Researcher: The target is an L,D-TPase catalytic domain-containing protein, and the site is a patch of strands and neighbouring loops. The binder is a 63-residue helical minibinder.

Target sequence: MPTLVFSNAYRTLAWPALGLKWSARSGPWGEGELPAGRYLIGRREIVPYSSRVPEGFRDGSGQGYFVPIYPTFPTHRGKDGRLGIHPDGNKPGTRGCIGIQREHAKDFYEHIVKTPINAHLTLEVR

Starting binder: QSEEEREFIEERVRDFLENMRMAYGNTNFTAAEVVRRFRENQGPEFDAERLERVLQALLEEYQ

Structure prediction before any mutation:
């Protein structure tokens, strides 16, 4: 059972064990939407909720975060393939990351940082 | 399939190092510390010695 499930078609990021879901989208910029498959979540490499992230990763408060994800398969995106989960910025869409609707993106962050630092968190993209 | 595996490992390591830099700033992690963190979350199945050699080369690139 993956920790998180993202559906490109339904534009939802779900946390089944918690019964939660958020509106989220991947693409259409750059290499397009996130490829289907299994990813690891970089719990230890989270850039915390702050102003330290680029404007495109911020919610309406001027703060944001970045939760890295790592494909378990080759994506063929090369050096531009750095992927994660972050708030959807001022313009809807991403270059392939999962952008969570700004109004609810902080709520996701608050749940993810409550997990133990050593948790093995996984994401399935559909 | 050594070359495809090497390219995949390099891609994952490069992303991991960049994410560490973004999360922790400009810090002096040793190659051994990075290997340990990588294996804990990214995949214990990767050969640690091979992984360390890849990390050493990439860390030297950034100085």
């Amino acid at each position: 059972m993956p920790t998180l499930v993202f559906s490109n078609a339904y534009r939802t990021l779900a946390w089944p064990a918690l019964g939660l879901k958020w509106s989220a989208r991947s693409g259409p910029w750059g290499e397009g939407e996130l490829p289907a498959g299994r990813y690891l979540i970089g719990r230890r490499e989270i850039v915390p909720y702050s102003s330290r992230v680029p404007e495109g990763f911020r919610d309406g408060s001027g703060q944001g975060y970045f939760v890295p994800i790592y494909p378990t398969f080759p994506t063929h995106r090369g050096k531009d393939g750095r992927l994660g989960i972050h708030p959807d910025g001022n313009k809807p869409g991403t270059r392939g990351c999962i952008g969570i609707q700004r109004e609810h993106a902080k709520d996701f962050y608050e749940h993810i940082v409550k997990t133990p630092i050593n948790a093995h968190l996984t994401l399935e993209v559909r | 399939q050594s070359e495809e595996e090497r390219e995949f490992i390099e891609e994952r390591v490069r992303d991991f190092l960049e994410n560490m830099r973004m999360a922790y700033g400009n810090t002096n992690f040793t190659a051994a510390e990075v290997v340990r963190r990588f294996r804990e979350n990214q995949g214990p199945e990767f050969d640690a010695e091979r992984l360390e050699r890849v990390l050493q080369a990439l860390l030297e690139e950034y100085q």

How do they fit together?

Modeller: The structures are computed, and every effect on binding is a prediction drawn from a modelled interface rather than a measurement. On binder helix 1, F8 rests on the target's T72, F73 and P74, while R12, D15, F16 and N19 gather around target Y70. On helix 2, E40 forms a salt bridge with target R44. Each step is compared with the template, meaning the best design so far, and only favored changes are carried forward.

Researcher: What happens with F8->M?

Modeller: It is predicted to impair binding. The phenylalanine ring covers the target loop from T72 to P74, and with methionine the binder has no reliable placement. A flexible chain, although hydrophobic, probably fits that surface less well than a flat ring.

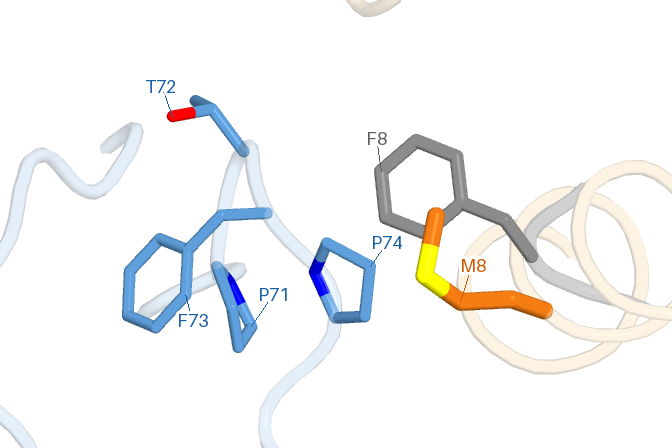
F8->M beside target P71 to P74, with the old side chain gray, the new one orange and target residues blue. Here and below, any dashes link polar atoms that lie close in one sampled model; a bond that most other predictions lack is treated as absent in the text.

Researcher: And N19->W + E40->K?

Modeller: The calculation strongly disfavors the pair. Binder N19 hydrogen-bonds to target Y70 and R82, and binder E40 pairs with target R44; the variant has no dependable pose. Tryptophan may crowd a polar site and lysine may repel the arginine, but this step cannot separate their effects.

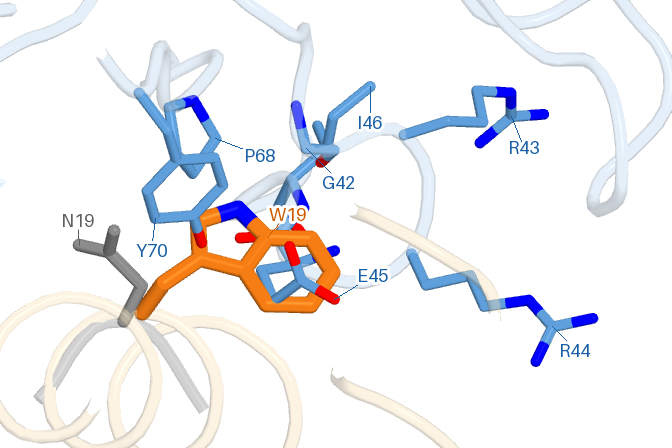
N19->W overlaid on the template's pose, near target E45, P68 and Y70.

Researcher: How does F8->G fare?

Modeller: Predicted binding is greatly impaired. Glycine leaves no side chain to lie on target T72, F73 and P74, and the binder's position becomes uncertain. It may also loosen helix 1, another possible reason for a larger penalty than methionine's.

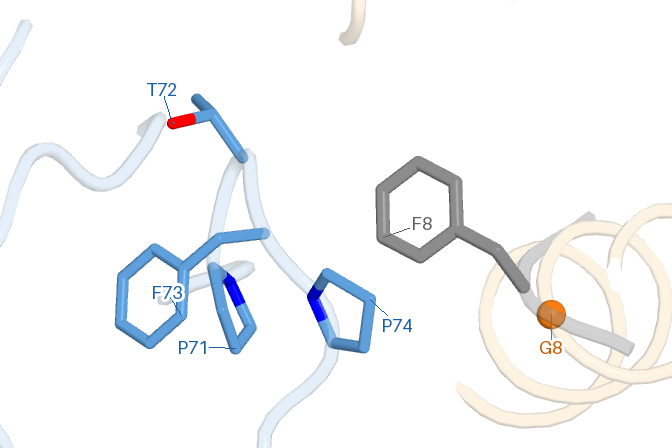
F8->G overlaid on the template's pose, beside target P71 to P74.

Researcher: What about N41->L, in helix 2?

Modeller: This is favored by the calculation and enters the template. The asparagine only grazes the target, whereas leucine packs against target L40 and Y70 and makes a backbone hydrogen bond to H120. Covering those hydrophobic side chains plausibly outweighs the loss of backbone bonds from binder M22 and A23 to target R52, and of binder Q42's contact with Y70.

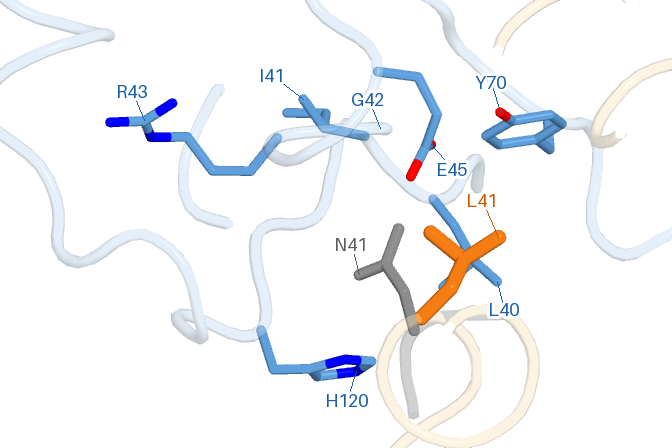
N41->L among target residues including L40, Y70 and H120.

Researcher: What does E40->W do?

Modeller: It is predicted to impair binding severely. Tryptophan cannot replace the salt bridge to target R44, and no trustworthy pose emerges. As a lone change, it suggests that the negative charge matters here, although the added bulk could also be at fault.

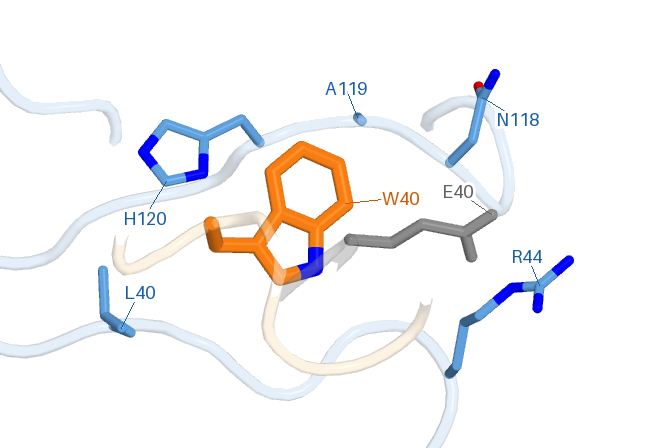
E40->W overlaid on the template's pose, near target L40, R44 and H120.

Researcher: How about V13->A + F16->I, both in helix 1?

Modeller: Together they are predicted to improve binding, so both join the template. Position 13 has no lasting target contact before or after. At 16, isoleucine keeps the ring's contact with target Y70 but gives up target E45. Elsewhere, binder E11 gains packing on target P74 and hydrogen bonds to the backbone of T75 and H76. Binder R36 no longer sits near the like-charged target R44, though L41 loses its bond to target H120. Smaller side chains may let the helix settle better, but neither change can take the credit alone.

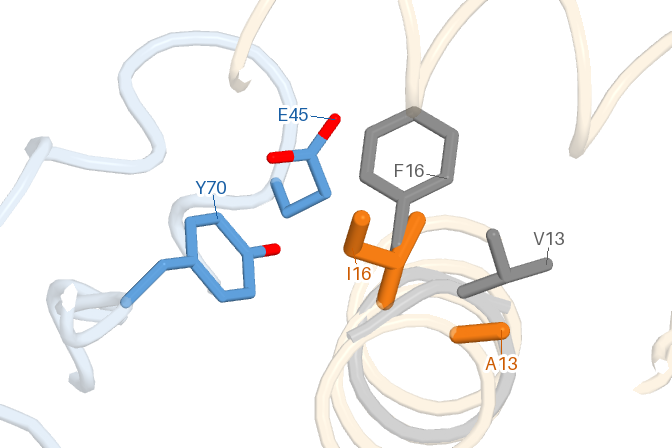
V13->A + F16->I with target E45 and Y70.

Researcher: And I16->Y?

Modeller: It is strongly disfavored by the calculation. Tyrosine still touches target Y70 and adds packing and a hydrogen bond to target E45. However, binder R37 loses its salt bridge to that glutamate, E11 its packing on target P74, and Q42 its bond to the backbone of target P71. The local gain seems to come at the expense of the wider fit.

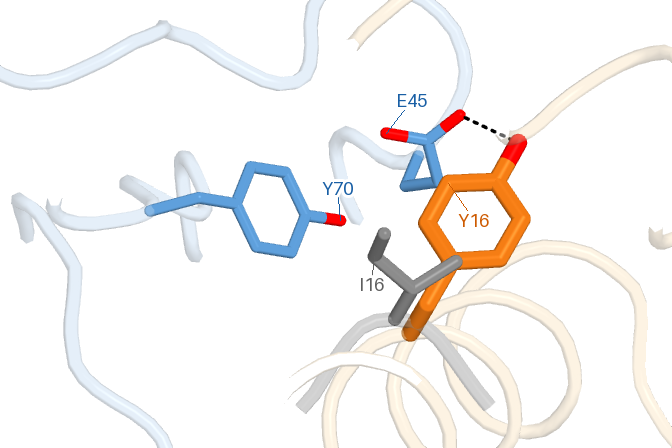
I16->Y next to target E45 and Y70.

Researcher: What is the call on N19->L?

Modeller: A large impairment of binding is predicted, and the binder cannot be placed with confidence. Leucine is close to asparagine in size, but its side chain cannot hydrogen-bond to target Y70 and R82. That points to polar chemistry as the need at this position.

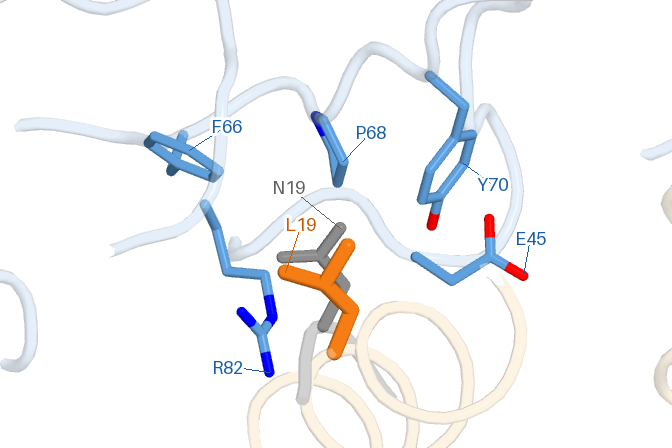
N19->L with target E45, F66, P68, Y70 and R82.

Researcher: How does A23->S compare?

Modeller: The calculation disfavors it. Serine keeps alanine's packing on target E45 and adds hydrogen bonds to the backbone of target E45 and I46, while binder E11 loses contact with target P74. The new bonds may not repay the cost of taking a hydroxyl out of water, and serine generally suits a helix less well than alanine.

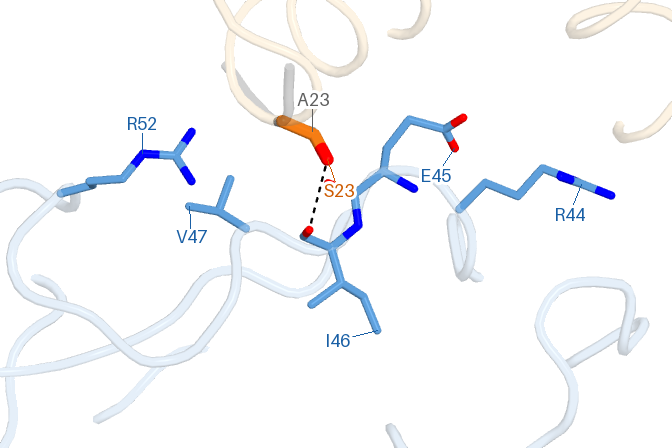
A23->S near target R44 to V47 and R52.

Researcher: What about R37->D, in helix 2?

Modeller: It is heavily disfavored in the prediction. The arginine lies near the like charge of target R44, but packs on both R44 and E45 and forms a salt bridge with the latter. Aspartate instead pairs with R44 and touches target L40. The pose shifts, bringing binder R36 near target R44 and costing binder E11 its hold on target P74 to H76. The new charge pair apparently draws the binder into a poorer arrangement.

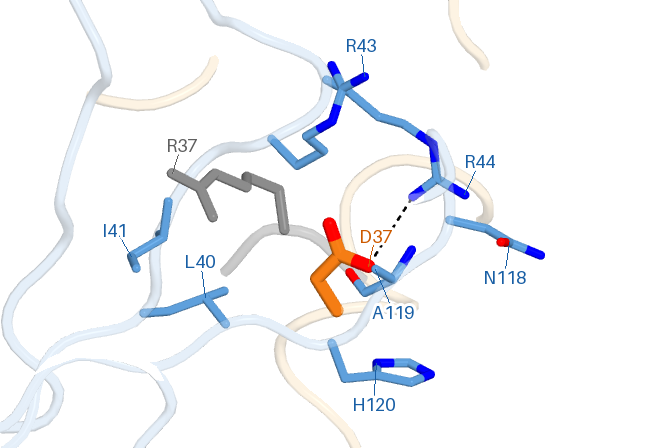
R37->D near target L40, R44 and H120, with the template overlaid on the new pose.

Researcher: And V34->F, in the same helix?

Modeller: It is predicted to impair binding greatly. Neither residue makes steady contact with the target, yet binder E11 loses its packing and backbone bonds along target P74 to H76. Direct contacts do not explain this; the large ring may disturb how the binder's helices pack together.

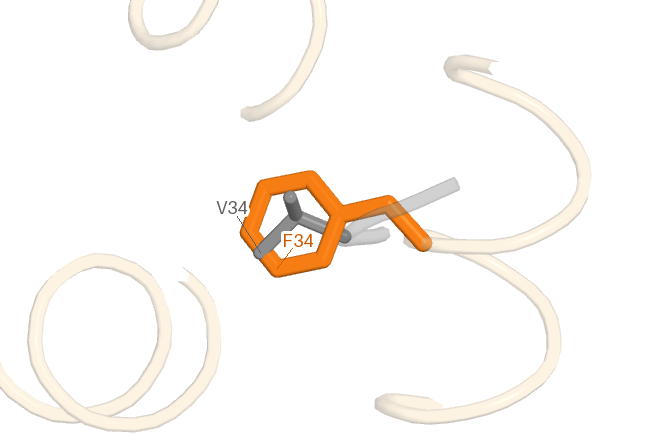
V34->F, with no target residue close enough to be drawn.

Researcher: What comes of E11->F + N19->F?

Modeller: The pair is strongly disfavored by the calculation, with no reliable pose. Phenylalanine cannot supply E11's hydrogen bonds to target T75 and H76, or N19's to target Y70 and R82. The result agrees with the other replacements of N19, so the share due to position 11 is unknown.

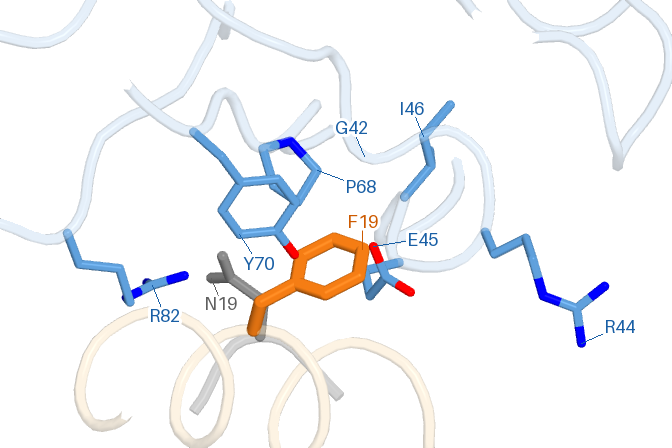
N19->F overlaid on the template's pose, near target E45, P68, Y70 and R82.

Researcher: How does R12->A fare?

Modeller: Modelled binding is sharply impaired. The arginine lies against target Y70 and P71 and hydrogen-bonds to the backbone of F73, whereas alanine holds no persistent contact. Binder E11 also loses contacts along target P74 to H76, suggesting that the long arginine helps keep helix 1 against the loop.

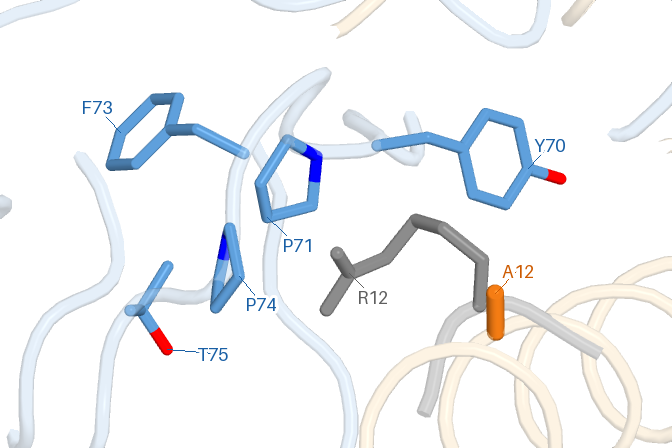
R12->A with target Y70, P71 and F73 to T75.

Researcher: What about Q42->F, in helix 2?

Modeller: The calculation favors it, and it becomes part of the template. Glutamine's hydrogen bond to the backbone of target P71 gives way to ring packing on target L40 and T72. This probably extends the hydrophobic patch beside binder L41, which here seems worth more than the polar bond.

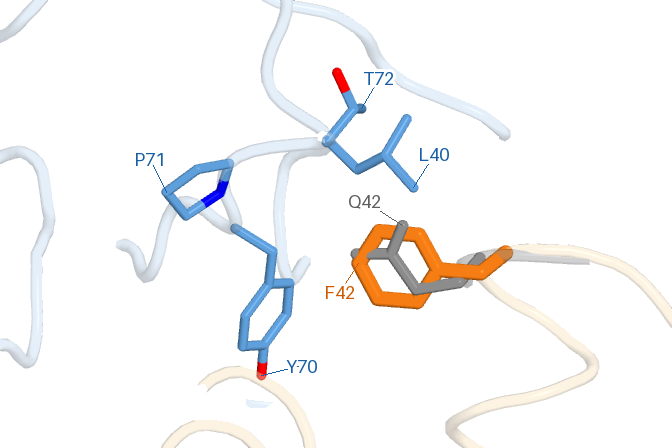
Q42->F with target L40 and Y70 to T72.

Researcher: What does I16->Y do on this template?

Modeller: It is again predicted to impair binding, though less severely. Tyrosine retains target Y70 and adds packing and a hydrogen bond to target E45. Binder Y24 gains packing on target R44, and the binder's own E45 pairs with target R38. But binder E4 and E11 lose target P74, and E7 loses its bond to target H76. In both backgrounds, tyrosine appears to weaken helix 1's hold on that loop.

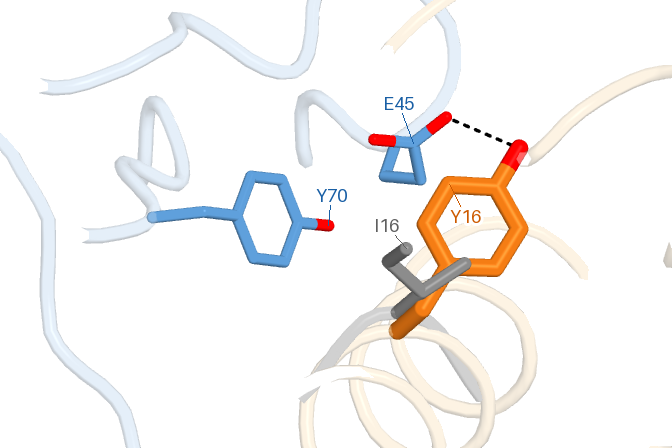
I16->Y alongside target E45 and Y70.

Researcher: And E4->G + D15->P?

Modeller: That combination is disfavored by the calculation. Glycine drops E4's contact with target P74, while proline keeps D15's contact with target Y70 but not R82. Binder F8 also comes off target T72 and F73, and E7 loses target H76. Both new residues tend to destabilize helices, so either could be responsible.

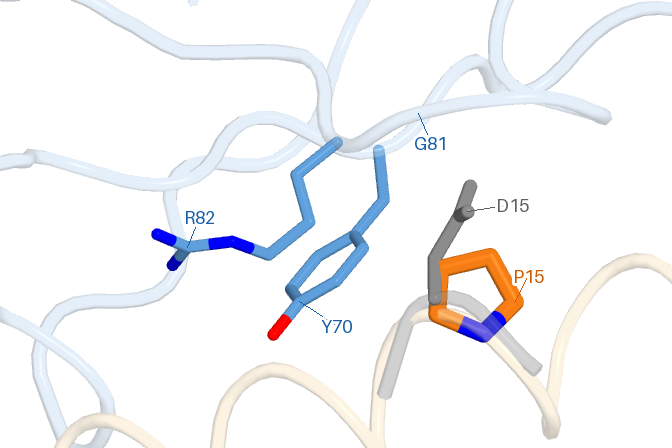
D15->P near target Y70, G81 and R82.

Researcher: What happens with V34->L?

Modeller: Predicted binding is essentially unchanged, and the template keeps valine. Leucine likewise stays clear of the target, although binder E4 loses target P74 and E11 loses a bond to target T75. The position seems to accommodate a modestly larger aliphatic chain better than a ring.

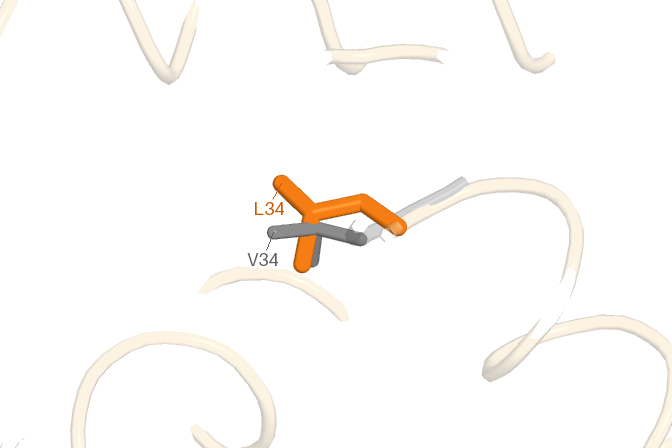
V34->L, with no target residue near enough to show.

Researcher: How about L41->N?

Modeller: The reversal is predicted to impair binding, so leucine stays. Asparagine still touches target Y70 but loses target L40, and binder F42 loses target T72. This supports the idea that binder positions 41 and 42 work as one hydrophobic patch.

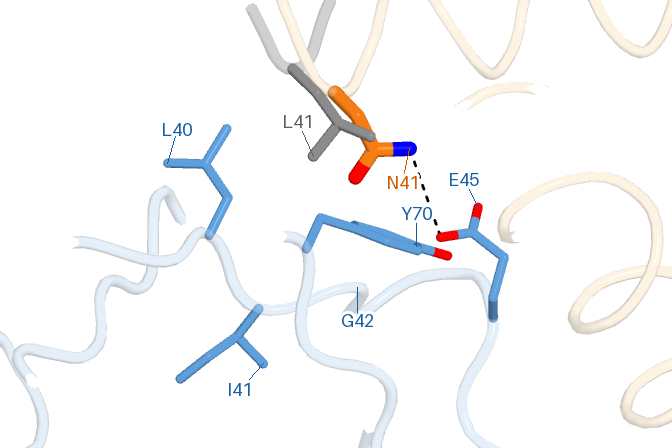
L41->N with target L40 to G42, E45 and Y70.

Researcher: And L55->F, in helix 3?

Modeller: The calculation is neutral on it, and the template keeps leucine. Neither side chain has a stable contact with the target, and the binder presumably has room for the ring.

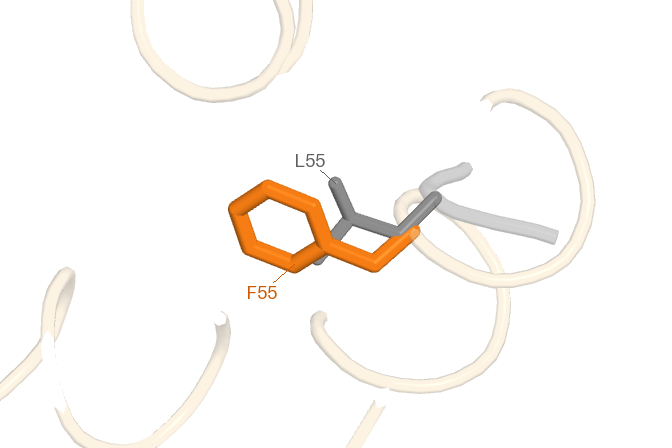
L55->F, with no target residue close enough to appear.

Researcher: Which design ranks best overall?

Modeller: The one carrying V13->A + F16->I + N41->L + Q42->F. It is predicted to bind far better than the start, with a confidently modelled interface.

Its sequence: QSEEEREFIEERARDILENMRMAYGNTNFTAAEVVRRFRELFGPEFDAERLERVLQALLEEYQ

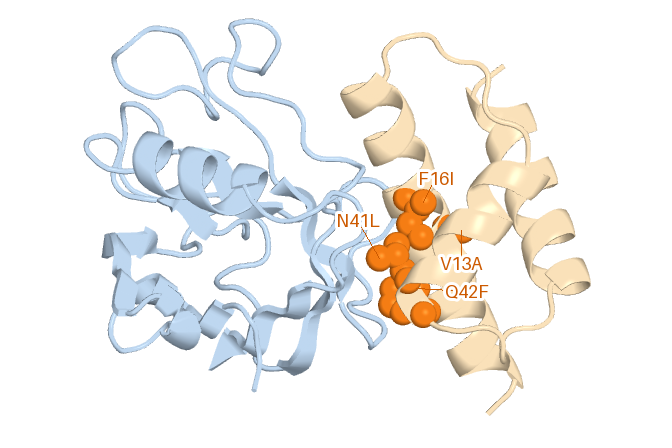
The whole final complex, with the target pale blue, the binder pale orange and side chains that differ from the start as orange spheres.

Researcher: What does this target want from a binder?

Modeller: On binder helix 1, the predictions favor an aromatic ring at 8 against target T72 to P74, arginine at 12 along target Y70 and P71, and asparagine at 19 bonding to target Y70 and R82. They prefer isoleucine to tyrosine at 16, with alanine at 13, and alanine to serine at 23. Binder E11's contacts with target P74 to H76 often accompany the better designs, though no step isolates their value.

On helix 2, they favor arginine at 37 and glutamate at 40, pairing with target E45 and R44 respectively, and hydrophobic side chains at 41 and 42 over target L40.

They argue against hydrophobic replacements at 19, a ring at 34, a reversed charge at 37 and, probably, helix-breaking residues in helix 1. They also disfavor adding a hydrogen bond or salt bridge when it costs the binder its contacts with the target loop around P74.